Nanobody mutations against a phage associated protein from Neisseriaceae

Target sequence: MHTFDLTWGLPHNGRTCRRAVLRPLTIGGELAAIAEIDELPPLADDAAASAQTERGVRETLIYWSHQISIEGVPPDVLTADYLMDNLVSEDYKQILGEMAILVKKSTAASDGHAPDETAAQAETGA

Starting nanobody (both chains are numbered sequentially): QVQLQESGGGLVQAGGSLRLSCTASGRTSRINFMGWFRQAPGKEREFVATVSWLVDFTDYADSVKGRFTISRDNAKNTVYLQMNSLKPEDTAVYYCAAASLLGDLLRGEKVYWGQGTQVTVSS

The predicted pose of the binder on its target:
Amino acid sequence: MHTFDLTWGLPHNGRTCRRAVLRPLTIGGELAAIAEIDELPPLADDAAASAQTERGVRETLIYWSHQISIEGVPPDVLTADYLMDNLVSEDYKQILGEMAILVKKSTAASDGHAPDETAAQAETGA
Amino acid sequence: QVQLQESGGGLVQAGGSLRLSCTASGRTSRINFMGWFRQAPGKEREFVATVSWLVDFTDYADSVKGRFTISRDNAKNTVYLQMNSLKPEDTAVYYCAAASLLGDLLRGEKVYWGQGTQVTVSS
Repeated sequence: MHTFDLTWGLPHNGRTCRRAVLRPLTIGGELAAIAEIDELPPLADDAAASAQTERGVRETLIYWSHQISIEGVPPDVLTADYLMDNLVSEDYKQILGEMAILVKKSTAASDGHAPDETAAQAETGA
Repeated sequence: QVQLQESGGGLVQAGGSLRLSCTASGRTSRINFMGWFRQAPGKEREFVATVSWLVDFTDYADSVKGRFTISRDNAKNTVYLQMNSLKPEDTAVYYCAAASLLGDLLRGEKVYWGQGTQVTVSS
């Protein structure tokens, strides 16, 4: 679980909501995202660059809709379409950075769950 | 299918520089992130760097920050890894990686892989 505040935030009911919680994607969330992506119209391999960019962002937002919560925005409002219309580019890039932090937390916890092993390895030179 | 072809590996003295390249071909419309992993003998493959194909975003492993720079040339479907201030511990096979999602790339899951290029840093 990773909590942060969006710089610009998202609008709901006349308020600007900034407090975000990013969680690892659940199996159920992943399957739901895959199903939603499968329903999107096919994109030709020679599609214009702008269409390719829009599709890449849309697929990302579909996944994020299943692993991000925003304080003050109900989960059923927090859809890929809502994010496409309301999430500014600076905040999109911020979420990418926070996603990288979340993944690194997961990796560090896995590496450190056997406490005394690192003491033996610390004697090796870099 | 996506094919990734690396180049630019070799032997270099500590403190030296190398630039790796990776060109993507095939059905690349679903690739949103490209990057690099490395695997030293007897060690697990580890993340090095990634760049978004869509927006101005990069991320690096802590061990290479400030020394390595990833960049892209969308017109050539190519990413580059500029490796400066190389150390013997940077010796590894470097693999190009491509994925649709940042989390997948960072974990090395659901990733298209290149064949690898050897980088050897002598002291």

All structures and binding outcomes here come from computer modelling, not from measurement.

Problem 1. In the binder's CDR3, Leu102 packs against target Leu96 and Met99, while Gly103 grazes target Val103. What does L102F/G103F do?

Solution. This variant is a poorer predicted binder, so the starting design remains the parent sequence. The binder repositions: Phe102 adds target Ala100 to its contacts, Phe103 meets target Met99 and Val103, and binder Leu106 reaches Met99. Despite the extra contacts, two rings may be too bulky here, though neither can be blamed alone.

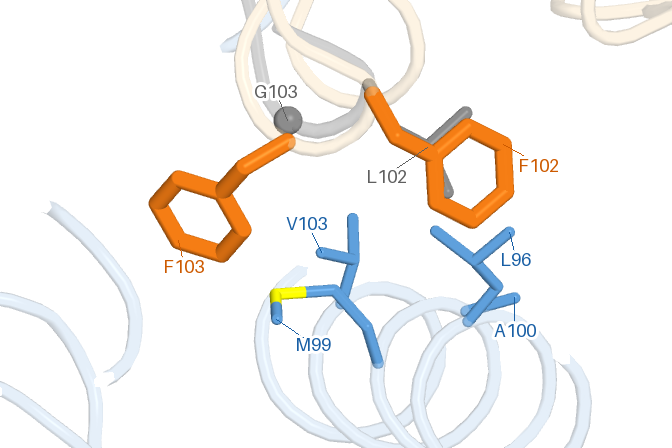
L102F/G103F, with old side chains in gray, new ones in orange, and target Leu96, Met99, Ala100 and Val103 in blue. Throughout, dashed lines are the polar contacts of just the one model drawn; the text follows the consensus of the predictions, so the two can differ.

Problem 2. Binder Val55, in CDR2, rests on target Tyr92 and Lys93. How does V55A fare?

Solution. The calculation disfavors it, and it is dropped. Ala55 reaches only Tyr92, and in the shifted pose binder Leu102 loses target Met99. Valine's branches probably cover a patch of helix that alanine cannot.

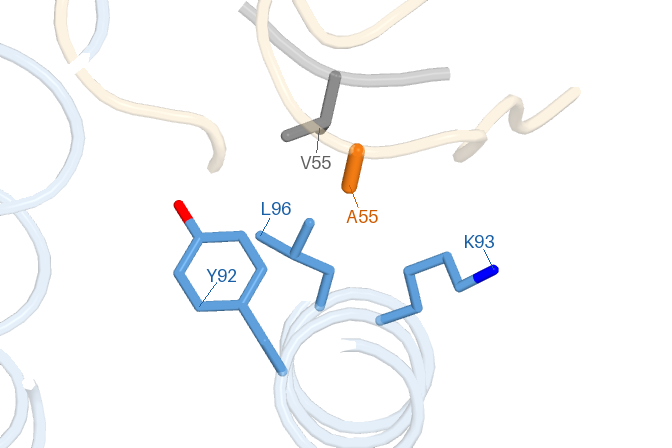
V55A beside target Tyr92, Lys93 and Leu96.

Problem 3. Phe33 of the binder's CDR1 lies against target Leu96. What follows from F33K?

Solution. The mutation is predicted to be very harmful and is discarded. No reliable binding arrangement emerges, plausibly because a charged, flexible chain is a poor substitute for a ring against leucine.

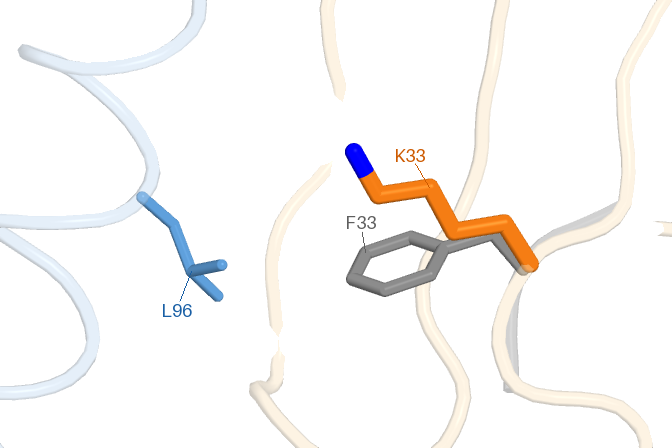
F33K near target Leu96, with the variant laid onto the earlier design's pose.

Problem 4. Binder Ser29, in CDR1, only brushes target Gln52. What is the effect of S29K?

Solution. It is predicted to be harmless but no improvement, so Ser29 stays. As the pose moves, Lys29 contacts target Leu43 and forms a salt bridge with target Asp45. An exposed ion pair may gain little over contact with water.

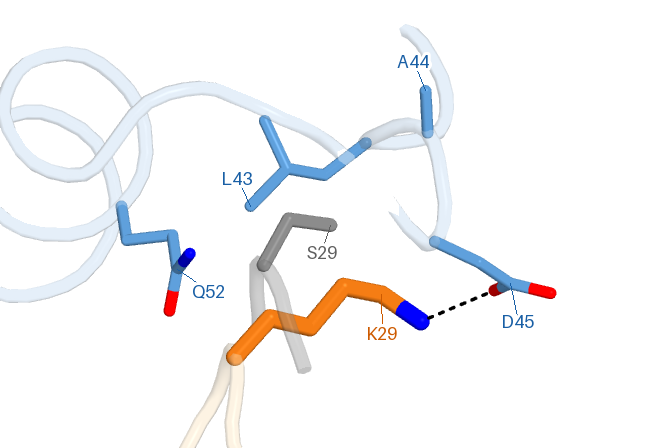
S29K with target Leu43, Ala44, Asp45 and Gln52.

Problem 5. In CDR2, binder Leu54 sits against target Thr53, Gly56 and Val57. How does L54N compare?

Solution. This is a better predicted binder and becomes the parent sequence. Asn54 retains only Thr53, so added packing is not the explanation. A smaller, polar residue may let the binder settle into a more suitable position, and the pose does change.

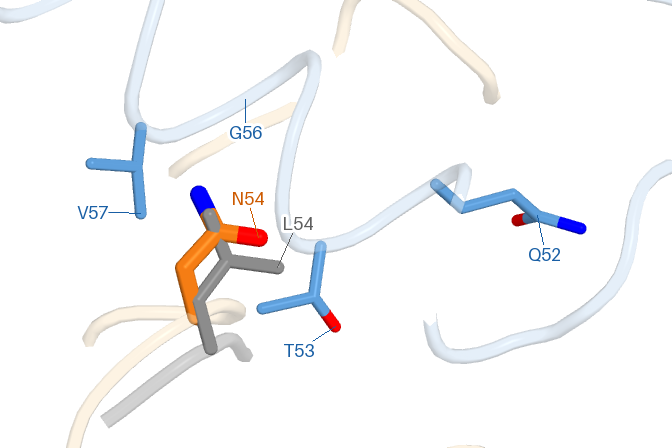
L54N with target Gln52, Thr53, Gly56 and Val57.

Problem 6. Binder Gly108, in CDR3, has no consistent contact with the target. Does G108S matter?

Solution. The calculation is indifferent, and the mutation is not kept. The pose shifts, but Ser108 also lacks a stable partner, which probably accounts for the tolerance.

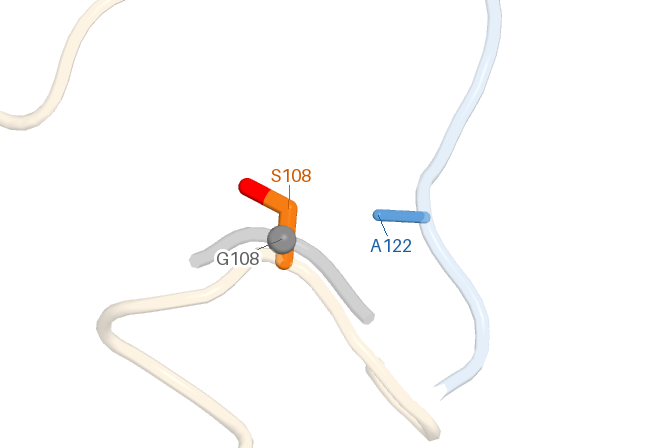
G108S and target Ala122.

Problem 7. Binder Asn32 in CDR1 lightly touches target Gly56 and Glu59, and binder Leu101 in CDR3 leans on target Tyr63. What does N32A/L101Q do?

Solution. Predicted binding is about the same, and the parent sequence stands. In an altered pose, Ala32 loses touch with the target, while Gln101 stays on Tyr63 and hydrogen-bonds to target Thr60. Both effects could be small, or they could cancel.

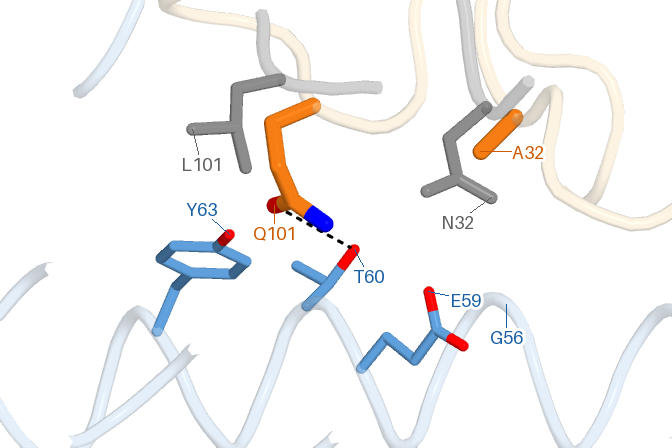
N32A/L101Q with target Gly56, Glu59, Thr60 and Tyr63.

Problem 8. Asp56 of the binder's CDR2 makes only glancing contact with target Lys93. What happens with D56V?

Solution. The variant is strongly disfavored by the calculation and is rejected. Val56 touches Lys93 just as lightly, so the contacts do not explain the drop. Aspartate may supply longer-range attraction to the lysine, or support a loop shape that branched valine resists.

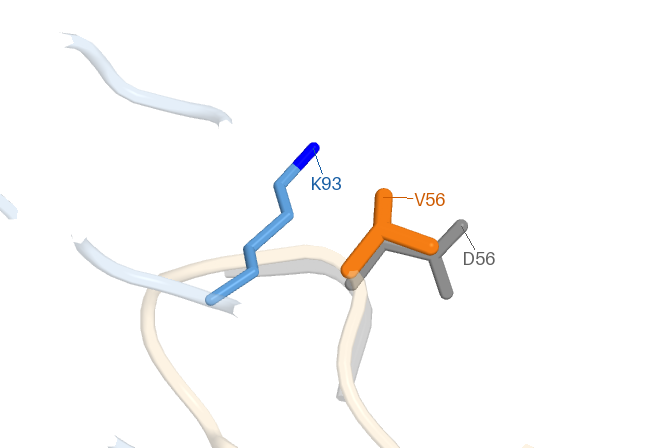
D56V next to target Lys93.

Problem 9. In CDR3, binder Leu101 contacts target Tyr63, and binder Arg107 contacts target Val103. How does L101I/R107H fare?

Solution. The pair is predicted to be neutral and is left out. Both new side chains keep the same partners, suggesting some freedom at these positions. With a change in pose, binder Asn32 gains a hydrogen bond to target Glu59, and binder Leu102 loses target Met99.

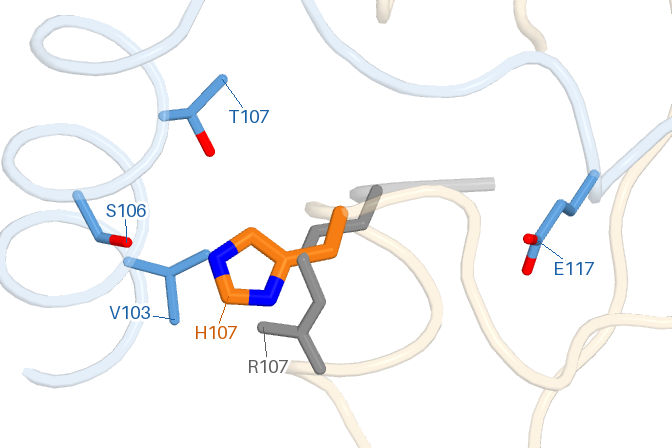
R107H with target Val103, Ser106, Thr107 and Glu117.

Problem 10. Binder Phe57, in CDR2, covers target Leu96 and Gly97. What is the result of F57V?

Solution. This is a far poorer predicted binder, so Phe57 stays. The modelling finds no dependable pose. Glycine leaves a flat opening on a helix, which a broad ring can probably fill much better than short valine.

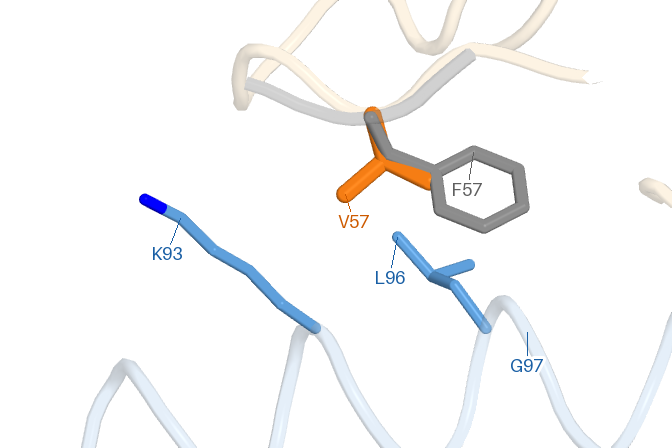
F57V with target Lys93, Leu96 and Gly97.

Problem 11. Arg30 in the binder's CDR1 forms a salt bridge with target Glu59. What does R30Y do?

Solution. It is predicted to be very harmful and is set aside. The binder moves, and Tyr30 finds no lasting contact. Uncharged tyrosine cannot reproduce the ion pair, which likely helps hold this loop against the target.

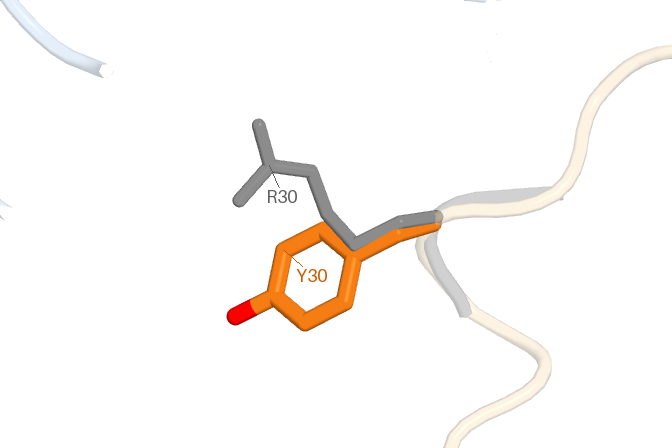
R30Y, with the old binder laid onto the new pose and no target residue close enough to draw.

Problem 12. In CDR3, binder Gly103 skims target Val103, and binder Leu105 makes no regular target contact. How does G103A/L105F compare?

Solution. The calculation favors this variant, and both mutations join L54N in the parent sequence. Ala103 packs against target Met99, while Phe105 remains without a partner. The new pose also brings binder framework residue Phe47 onto target Lys104. A methyl group may fit where the earlier phenylalanine was crowded, but Phe105 could act through loop shape, so the credit cannot be assigned.

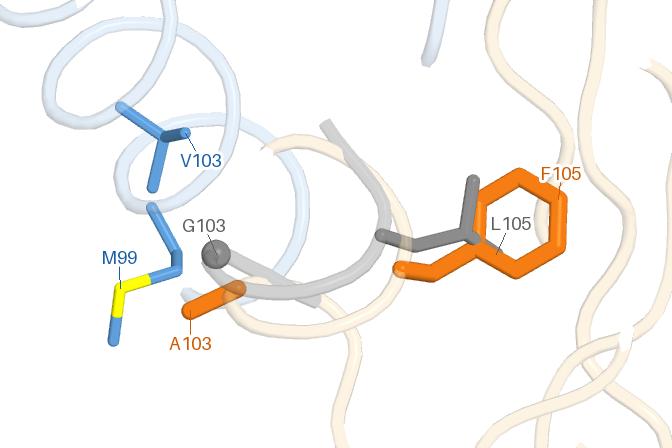
G103A/L105F with target Met99 and Val103.

Problem 13. Binder Ile31, in CDR1, does not reliably touch the target. What is the effect of I31V?

Solution. The mutation is predicted to be harmless, with no gain, and is not adopted. Val31 stays off the target too, as might be expected of so conservative a swap. Binder Arg30 is no longer close to the like-charged target Arg55, without evident benefit.

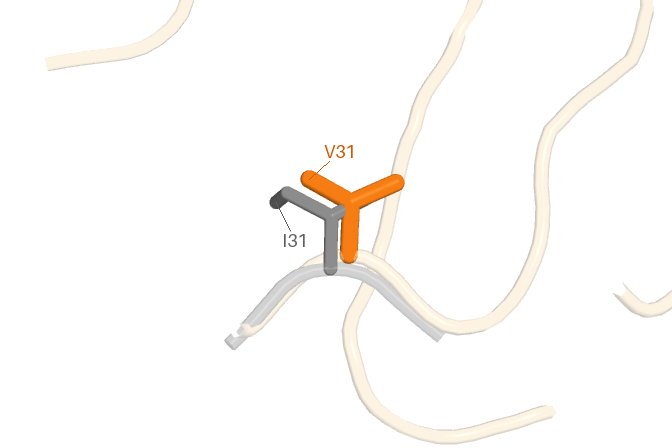
I31V, with no target residue near enough to show.

Problem 14. Binder Trp53, in CDR2, has no persistent target contact. What follows from W53M?

Solution. It is predicted to be helpful and enters the parent sequence. Met53 has no persistent contact either, so the effect is presumably indirect, perhaps through letting CDR2 relax. The pose shifts and binder Arg30 separates from target Arg55, but that also happened with I31V and is unlikely to be the whole explanation.

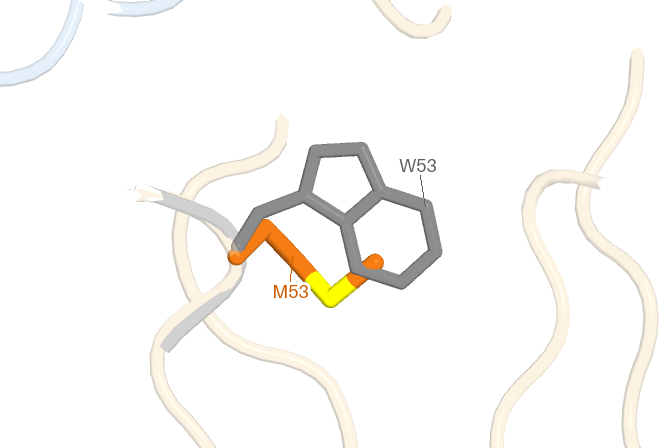
W53M, with no target residue within drawing range.

Problem 15. Binder Phe57 still lies over target Leu96 and Gly97. How does F57L fare?

Solution. The calculation strongly disfavors it, and the parent sequence is unchanged. Leu57 contacts target Lys93 and Leu96 but leaves Gly97. Together with F57V, this suggests that the site needs the size and flatness of a ring, beyond mere hydrophobicity.

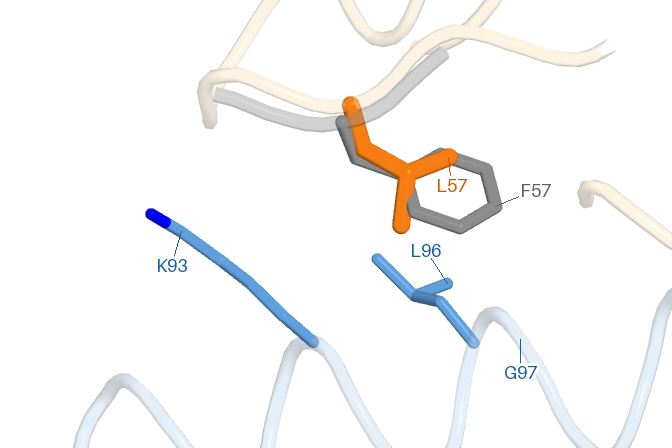
F57L with target Lys93, Leu96 and Gly97.

The best design carries W53M/L54N/G103A/L105F. It is a far better predicted binder than the starting nanobody, and its interface is modelled with confidence.

Final sequence: QVQLQESGGGLVQAGGSLRLSCTASGRTSRINFMGWFRQAPGKEREFVATVSMNVDFTDYADSVKGRFTISRDNAKNTVYLQMNSLKPEDTAVYYCAAASLLADFLRGEKVYWGQGTQVTVSS

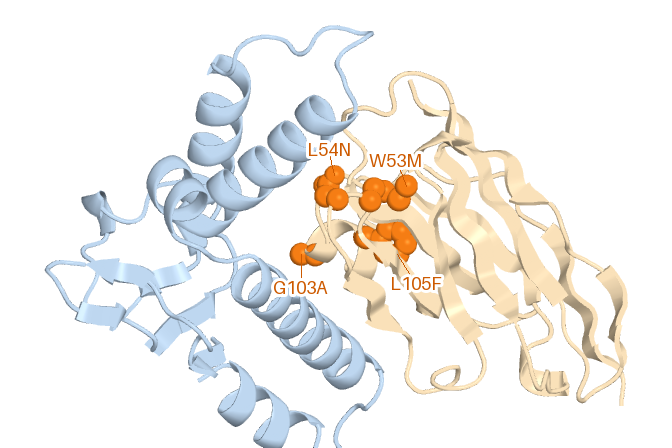
The whole final complex, with the target pale blue, the binder pale orange, and side chains that differ from the start as orange spheres.

The predictions favor a binder that covers the target helix from Tyr92 to Lys104 with well-fitted nonpolar side chains. On the binder, that means phenylalanine at 33 and 57 around target Leu96 and Gly97, and valine at 55 against target Tyr92 and Lys93. Binder Leu102, Ala103 and Leu106 continue the patch over target Met99, Ala100 and Val103.

Among polar binder residues, the calculation favors keeping Arg30 opposite target Glu59 and Asp56 near target Lys93, and prefers asparagine to leucine at 54. Other modelled contacts were never tested by mutation: binder Asp59 and Lys110 form salt bridges with target Lys104 and Glu30 respectively, and binder Phe47 and the Tyr60 backbone also engage Lys104. Off the contact surface, Met53 is favored, as is Phe105 together with Ala103. Binder positions 29, 31, 32, 101, 107 and 108 tolerate the substitutions tried.

The predictions argue against shrinking binder Val55 or Phe57, putting lysine at 33, replacing Arg30 or Asp56 with the uncharged residues tried, or placing rings at both 102 and 103. Extra contacts alone do not ensure better predicted binding to this target.